Mutations in a nanobody designed against a Bacillus UvrD/Rep helicase

The target was a Bacillus protein of the UvrD/Rep helicase family, possibly a single domain of it. The site was mostly helical, with hydrophobic side chains set among charged and polar ones. All structures and binding outcomes described here were computed, and none came from an experiment.

Target sequence: MTRSYRSTKEIIEFANEIIKNAEIPVGLATPVFRSGEDVKVIHAENQFTEIVKTVKHLQNADVKTIAVIGRTEDECRDIYVKLTNAGLTVNVIEANQSKYEGGISVVPVYLAKGLEFDAVLLIDVDEEHYKNTKHDAKLLYVGCTRSLHDLWIFHGGEASPLIKGLK

Starting nanobody (VHH) sequence: QVQLQESGGGLVQAGGSLRLSCAASGSISSINLMGWYRQAPGKQRELVAAITSNGIPFYANSVKGRFTISRDNAANTVYLQMNSLKPEDTAVYYCNVFLLGPDDSGTDYWGQGTQVTVSS

Predicted starting complex, target first:
């Protein structure tokens, strides 16, 4: 299915580099004529603290839809529980859900396909969770391209090889 | 600083039950998350169950219906009742306390772990 990407040039170019560096033999997405903020790659020993700071920053900027995207349901459950405990109102996106009301959503990357968010926080983008494989490169590409305007990438340990050297 | 004391692990036959306890001491903020993680050999540590300071529980899908988490806020103690145990539940179980500090900083504290072994 051909889909019109509405993501900024910066997001599309970042995502295309992941695919190109993984040597996946499919065509790269054509960047649109819309430009925006640079992709942010955040290395923080306390990843949770930086995620909360970023979410609150985006809420204060009146960003309507914010997604926190983990690789798996287990990773999403862990962050969901911690965000809820911190007092944030967080939605969980499930497999059969076709709409969302806005706010903060936690969603595993495989369920994010076909959804769009104003801002995306990709979490745990480290060498333990996103390995140097074509499968993980495609997953990370999907995660990046769910963002329309703001893309934030977080890692607490060593960055995933899929994003080393980018940005 | 938080100190965690786990108890209740051991060896049990499949279908049996165990109850884990973890007492937390030290500087514990009123808003905290207590829970249990487990790690089997060769696998990553995974969340088993967690419970908020106001009693809202969360469970991994693999343990729903079999495990029950609860807490005693006056004693800063978290419990995990494990029923209908399976060999796949064999792991080191770690108590966890997640504290929110000022400026929304979150810190995990971990116990030393207790072995749970489920024989067939």
């Amino acid at each position: 299915m051909t889909r019109s990407y509405r993501s900024t040039k910066e997001i599309i170019e970042f995502a295309n580099e992941i695919i190109k560096n993984a040597e996946i033999p499919v065509g790269l997405a054509t960047p649109v004529f819309r430009s925006g903020e640079d992709v942010k790659v955040i290395h923080a020993e306390n990843q949770f603290t930086e995620i909360v700071k970023t979410v609150k920053h985006l809420q204060n900027a009146d960003v309507k839809t914010i997604a926190v995207i983990g690789r798996t349901e287990d990773e999403c459950r862990d962050i969901y529980v911690k965000l809820t405990n911190a007092g944030l109102t967080v939605n969980v996106i499930e497999a059969n859900q076709s709409k969302y009301e806005g706010g903060i959503s936690v969603v595993p990357v495989y369920l994010a396909k076909g959804l769009e968010f104003d801002a995306v926080l990709l979490i745990d983008v480290d060498e333990e969770h996103y390995k140097n494989t074509k499968h993980d490169a495609k997953l990370l590409y999907v995660g990046c391209t769910r963002s329309l305007h703001d893309l934030w990438i977080f890692h607490g340990g060593e960055a995933s090889p899929l994003i080393k050297g980018l940005k | 600083q938080v100190q965690l004391q786990e108890s209740g692990g051991g060896l049990v036959q499949a279908g049996g039950s165990l109850r884990l306890s973890c007492a937390a001491s030290g500087s514990i903020s009123s808003i905290n998350l207590m829970g249990w993680y487990r790690q089997a050999p060769g696998k990553q540590r995974e969340l088993v169950a967690a419970i908020t300071s106001n009693g809202i529980p969360f469970y991994a899908n693999s343990v729903k219906g079999r495990f029950t988490i609860s807490r005693d806020n006056a004693a800063n103690t978290v419990y995990l009742q494990m029923n209908s145990l399976k060999p796949e539940d064999t792991a080191v179980y770690y108590c966890n306390v997640f504290l929110l500090g000022p400026d929304d900083s979150g810190t995990d504290y971990w116990g030393q772990g207790t072995q749970v072994t489920v024989s067939s």

Numbering is sequential along each chain and follows no antibody scheme. Residues belong to the binder unless identified as the target's. Each candidate was built from and compared with the incumbent, the best design up to that point.

The first candidate carried Leu33Ile in CDR1, where the leucine lay against target Val81 and Asn85. It was predicted to bind far worse, and no reliable pose emerged. Isoleucine is similarly hydrophobic but branches nearer the backbone, so shape probably mattered here.

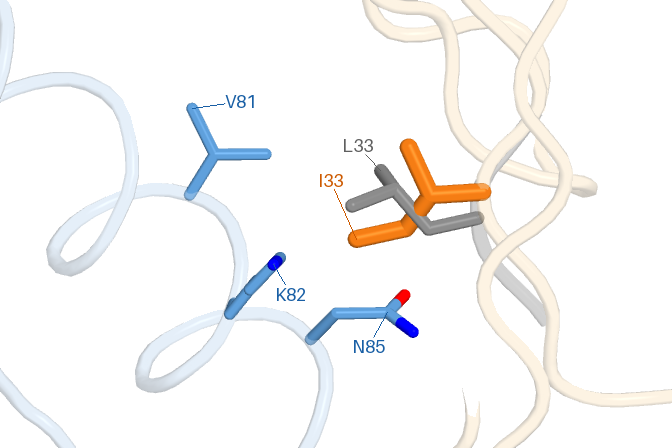
Leu33Ile beside target Val81, Lys82 and Asn85, with the old side chain gray, the new one orange and target residues blue. The close-ups each come from a single predicted structure, whose polar contacts are dashed; the description keeps to bonds found in a majority of the models.

The second candidate combined Thr52Ser and Phe58His in CDR2 with Phe98Tyr in CDR3. Thr52 had grazed target Asn85, Phe58 had covered target Tyr80 and Val81, and Phe98 had rested on target Phe48 and Lys82. The combination came out behind in the prediction. Ser52 and Tyr98 kept the same partners, whereas His58 retained only target Val81. The smaller, more polar ring may have packed less well, but its effect could not be separated from the others.

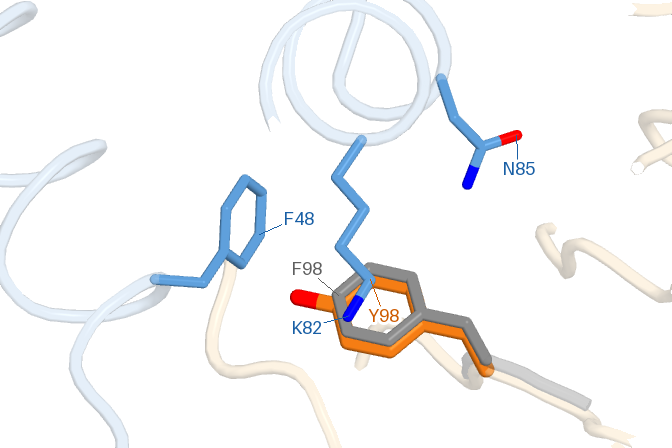
Phe98Tyr with target Phe48, Lys82 and Asn85.

Gly106Met altered a CDR3 glycine whose backbone formed hydrogen bonds with target Asn46 and Thr49. The mutation was predicted to destabilize the complex greatly, and the binder could not be placed with confidence. A backbone lying this close to the target may have left no room for a long side chain.

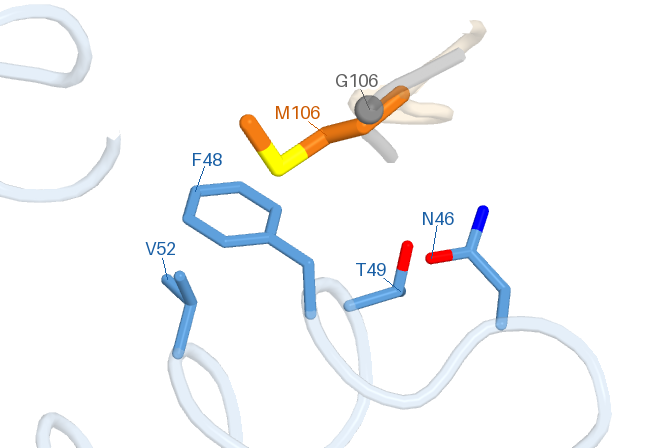
Gly106Met, overlaid on the earlier pose, with target Asn46, Phe48, Thr49 and Val52.

Phe58Tyr added a hydroxyl to the CDR2 ring that contacted target Tyr80 and Val81. This candidate was predicted to bind better and became the incumbent. Tyrosine kept both partners, so the contacts did not explain the gain, although a ring with a polar tip may have suited this partly polar surface.

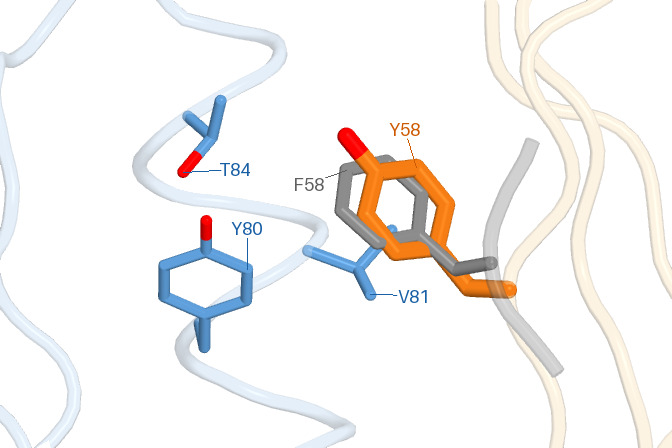
Phe58Tyr with target Tyr80, Val81 and Thr84.

Phe98Leu replaced the CDR3 ring lying on target Phe48 and Lys82 with a smaller aliphatic group. It fell far behind in the prediction and gave no dependable pose. Hydrophobicity alone seemed insufficient, perhaps because a flat ring fitted better against the target's phenyl group and lysine carbon chain.

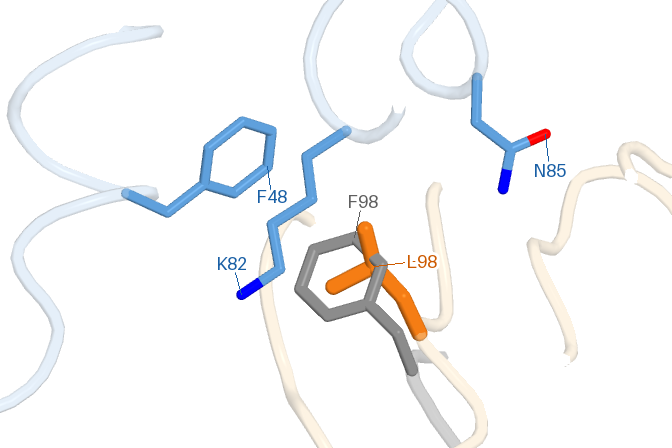
Phe98Leu with target Phe48, Lys82 and Asn85.

The next candidate joined Ile56Lys in CDR2 with Leu100Tyr and Ser105Thr in CDR3. Ile56 had made no lasting contact, Leu100 had sat against target Phe48 and Ala86, and Ser105 had brushed target Thr49. Together the mutations were predicted to stabilize the complex, and all three were carried forward. Tyr100 kept the leucine's partners, Thr105 lightly touched target Asn46 and Thr49, and Lys56 remained unengaged. Elsewhere, Ile31, Leu33 and Asp104 gained packing against target Asn85, Lys82 and Lys56, respectively. The larger side chain at position 100 may have helped seat the loops, but no mutation was tested alone.

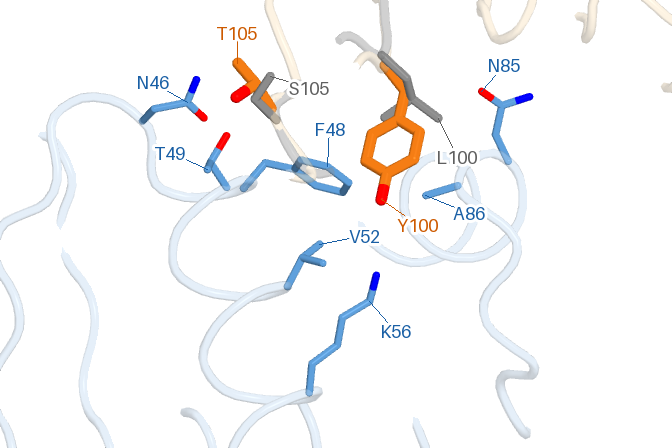
Leu100Tyr and Ser105Thr with target Asn46, Phe48, Thr49 and Ala86, among others.

Ile31His changed a CDR1 residue that now leaned on target Asn85. It came out ahead in the prediction and was retained. His31 formed a hydrogen bond to the backbone of target Asn85, while Tyr58 gained a hydrogen bond to the same residue. Tyr100 also packed against that asparagine and bonded to the backbone of target Lys82. A compact polar ring appeared to support a network of hydrogen bonds around this end of the target helix.

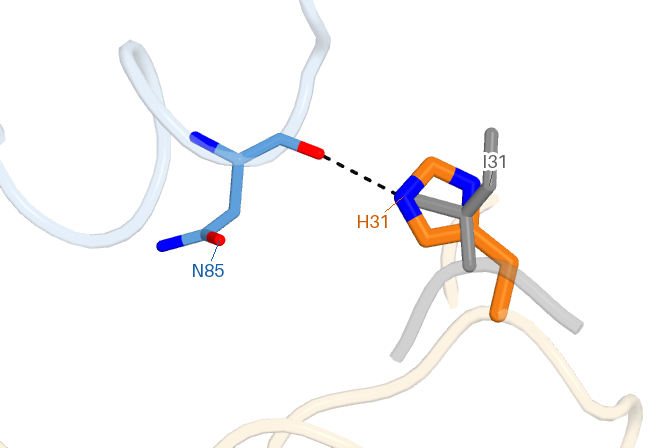
Ile31His with target Asn85.

Tyr58Phe was then combined with Asp104Glu and Thr107Ser in CDR3. Tyr58 had contacted target Val81 and bonded to target Asn85, Asp104 had lain against target Val52 and formed a salt bridge with target Lys56, and Thr107 had skimmed target Asn46. The set was predicted to be harmful. Phe58 kept its packing but lacked the hydrogen bond, Glu104 kept its contacts and added a backbone bond to target Thr49, and Ser107 changed little. Thr52 and Tyr100 also gained interactions with target Asn85. Loss of the hydroxyl at position 58 was a plausible cause, though not an isolated one.

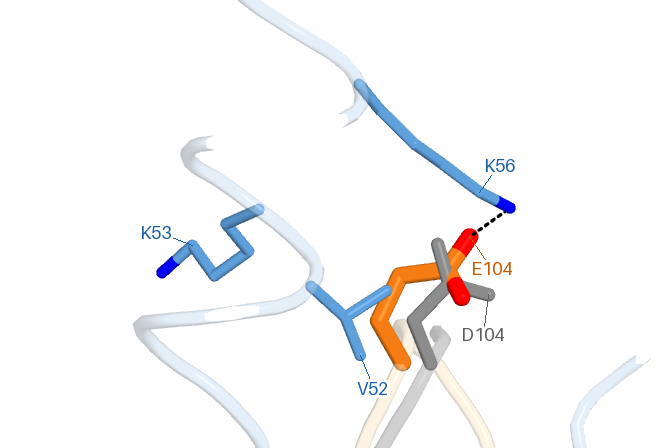
Asp104Glu with target Val52, Lys53 and Lys56.

Tyr58Leu exchanged the ring on target Val81, along with its bond to target Asn85, for a branched aliphatic chain. Predicted binding was worse. Leu58 reached target Arg77 and Val81 but made no hydrogen bond, and neighboring Tyr59 lost its backbone bond to target Arg77. This suggested that the position was best served by packing and hydrogen bonding together.

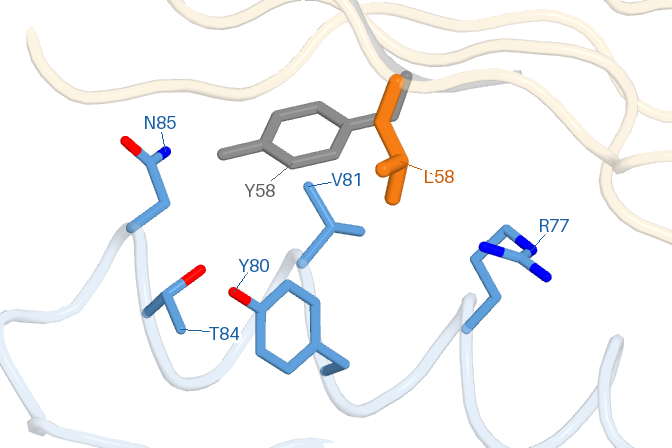
Tyr58Leu with target Arg77, Tyr80, Val81, Thr84 and Asn85.

Phe98Lys put a flexible, positively charged chain where the ring had met target Phe48 and Lys82. It was predicted to be very harmful. The binder adopted a different pose, in which Lys98 only grazed target Tyr80. Lost ring packing, possibly compounded by repulsion from target Lys82, may have disfavored the original arrangement.

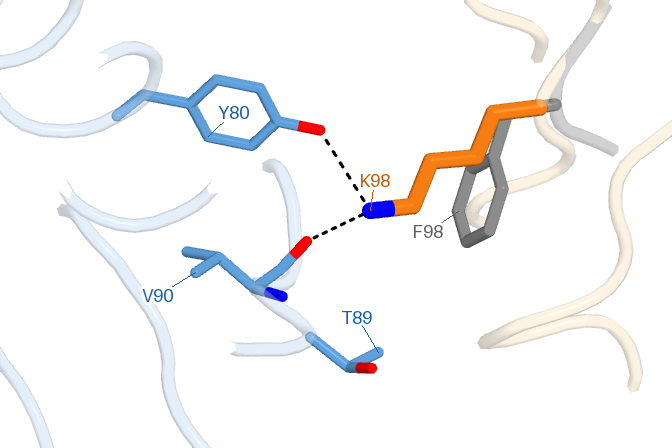
Phe98Lys, with the earlier binder overlaid on the new pose, beside target Tyr80, Thr89 and Val90.

Phe98Gly removed the side chain that contacted target Phe48 and Lys82. The prediction put it far behind the incumbent. Gly98 made no persistent contact, the hydrogen bonds around target Asn85 rearranged, with that of Tyr58 disappearing, and framework Leu47 left target Arg77. The ring therefore seemed to help position other parts of the interface.

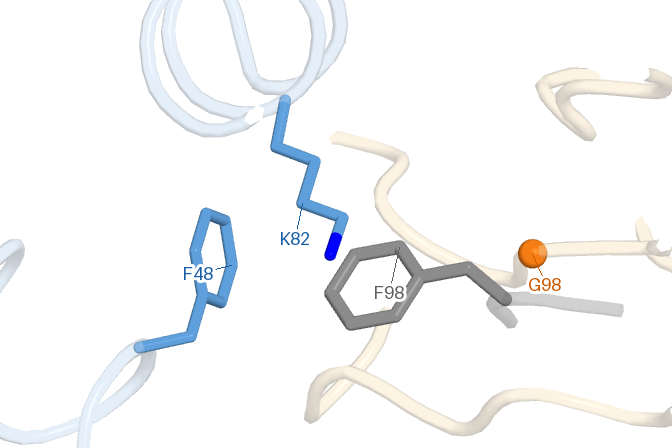
Phe98Gly with target Phe48 and Lys82.

Phe98Tyr, now tested alone, added a hydroxyl to the ring against target Phe48 and Lys82. A large destabilization was predicted. Tyr98 kept both partners, but Leu33 lost its contacts with target Lys82 and Asn85, and Tyr58 lost its bond to the latter. Accommodating the hydroxyl may have shifted the neighboring contacts.

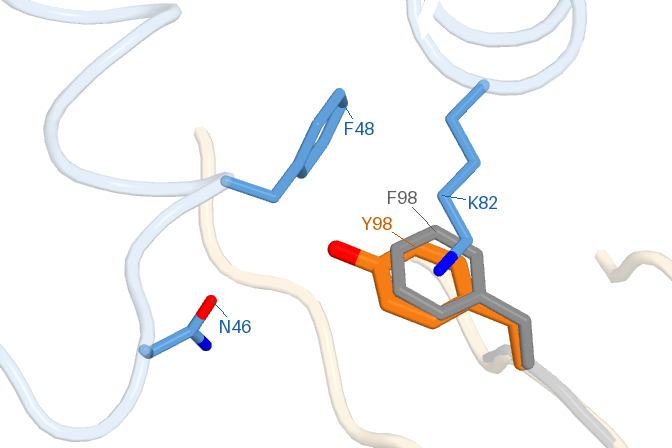
Phe98Tyr with target Asn46, Phe48 and Lys82.

Tyr100Trp enlarged a CDR3 ring that touched target Phe48, Lys82, Asn85 and Ala86 and bonded to the backbone of that lysine. This candidate was predicted to bind worse. Tryptophan preserved all those interactions, yet Leu33 parted from target Lys82 and Asn85, suggesting that the extra bulk came at a neighbor's expense.

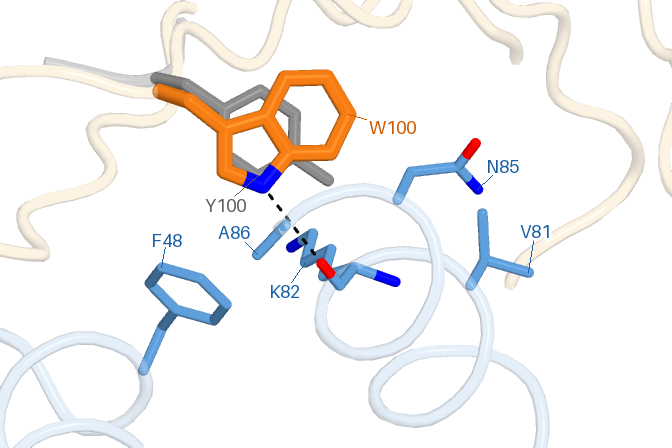
Tyr100Trp with target Phe48, Val81, Lys82, Asn85 and Ala86.

Leu33Tyr, Tyr59Leu and Phe98Gln together altered all three CDRs. Leu33 had contacted target Val81, Lys82 and Asn85, the Tyr59 backbone had bonded to target Arg77, and Phe98 had met target Phe48 and Lys82. The candidate came out far behind in the prediction, without a trustworthy pose. Replacing Phe98 could have been enough, given the single mutations there, although crowding at position 33 may have contributed.

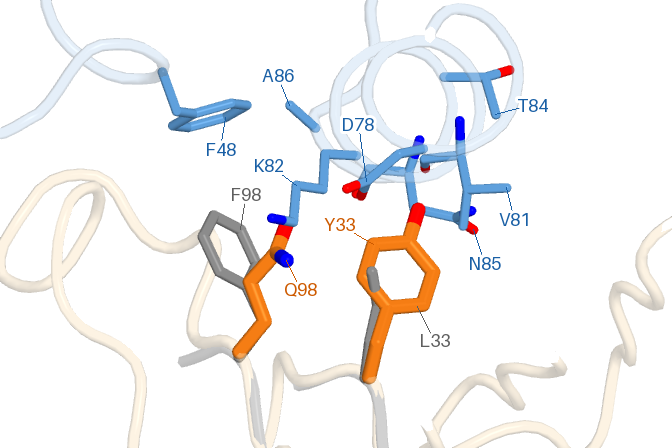
Leu33Tyr and Phe98Gln, overlaid on the earlier pose, with target Phe48, Val81, Lys82 and Asn85, among others.

Phe98Asn substituted a small amide for the ring on target Phe48 and Lys82. Much worse binding was predicted, and the binder's placement was uncertain. A short polar side chain presumably could not supply the broad nonpolar face of phenylalanine.

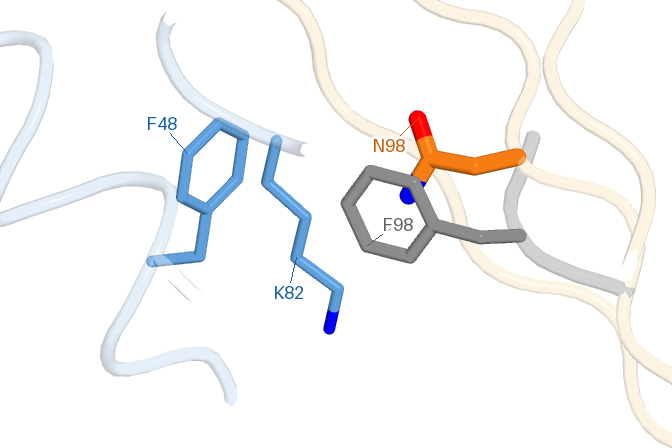
Phe98Asn with target Phe48 and Lys82.

Tyr59Gln changed the CDR2 residue whose backbone bonded to target Arg77. It was predicted to be harmless but offered no clear gain, so the incumbent stayed. Gln59 made only slight contact with that arginine, implying that neither the ring nor this hydrogen bond contributed much.

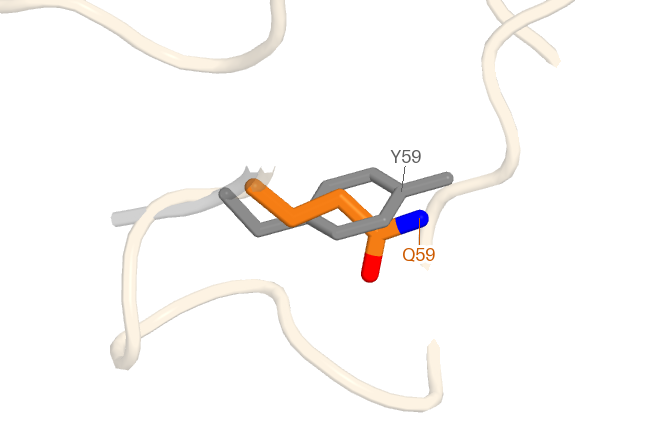
Tyr59Gln, with no target residue near enough to be drawn.

Another candidate combined Tyr59Phe, Phe98Trp and Gly106Ser. Tyr59 had bonded through its backbone to target Arg77, Gly106 had done so to target Asn46 and Thr49, and Phe98 had lain on target Phe48 and Lys82. The set was predicted to destabilize the complex severely. Trp98 additionally reached target Asn85, but Phe59 lost its bond and Ser106 kept only the one to target Asn46. Tyr58 and Tyr100 also lost their hydrogen bonds, while Gln44 and Asp104 gained bonds to target His129 and Thr49, respectively. The larger ring may have displaced its neighbors, though the three effects could not be separated.

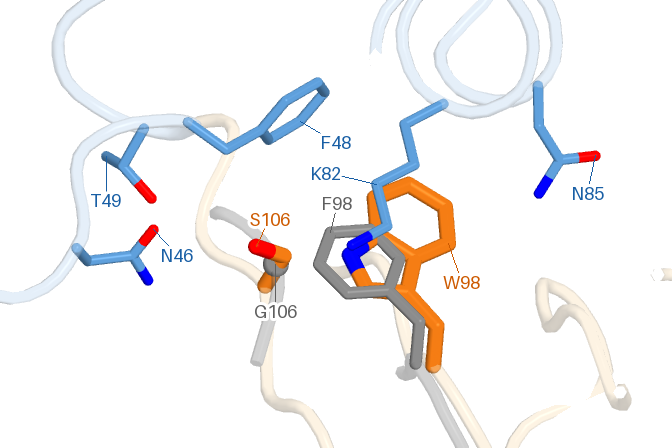
Gly106Ser and Phe98Trp with target Asn46, Phe48, Thr49, Lys82 and Asn85.

His31Tyr replaced the CDR1 ring that bonded to the backbone of target Asn85. The candidate was predicted to bind far worse. Tyr31 found no stable partner, Leu33 left target Lys82, and Tyr58 and Tyr100 lost their hydrogen bonds. New contacts from Gln44 to target His129 and from Tyr58 to target Tyr80 did not compensate. Tyrosine was probably too long to reproduce the bonding geometry of histidine.

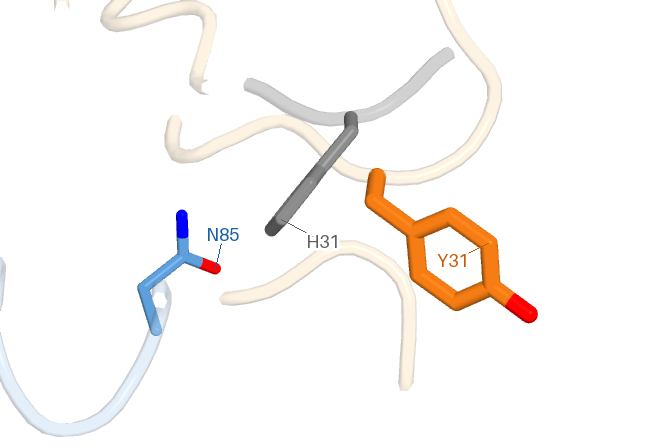
His31Tyr with target Asn85.

The best design overall carried Ile31His, Ile56Lys, Phe58Tyr, Leu100Tyr and Ser105Thr. It was predicted to bind far better than the starting nanobody, and its interface was modelled with confidence.

Final sequence: QVQLQESGGGLVQAGGSLRLSCAASGSISSHNLMGWYRQAPGKQRELVAAITSNGKPYYANSVKGRFTISRDNAANTVYLQMNSLKPEDTAVYYCNVFLYGPDDTGTDYWGQGTQVTVSS

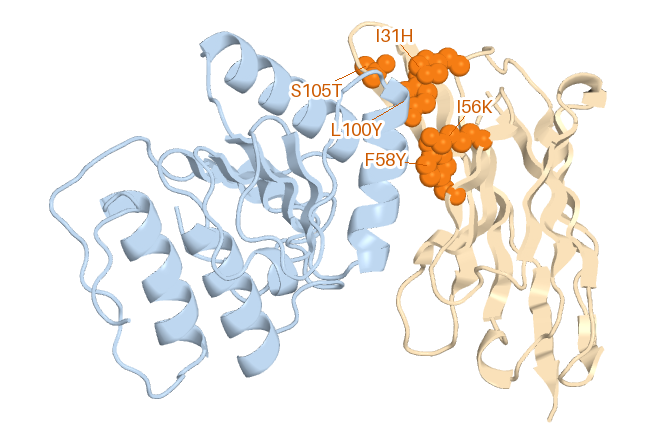
The final complex, with the target pale blue, the binder pale orange and side chains that differ from the start as orange spheres.

The predictions favored a closely fitted hydrophobic center, with Phe98 against target Phe48 and Lys82, and Leu33 against target Val81, Lys82 and Asn85. Around it they favored rings able to form hydrogen bonds: His31 and Tyr58 to target Asn85, and Tyr100 to the backbone of target Lys82. Glycine suited position 106, where the backbone met target Asn46 and Thr49. Asp104 and Asp108 supplied salt bridges to target Lys56 and Lys82, and framework Tyr37, Leu47 and Asn61 engaged the patch formed by target Arg77 and Asp78, although none of these was varied alone. Position 59 tolerated glutamine. The changes to avoid, according to the predictions, were every tested replacement of Phe98, isoleucine at position 33, loss of the tyrosine at 58, larger rings at 31 or 100, and a long side chain at 106.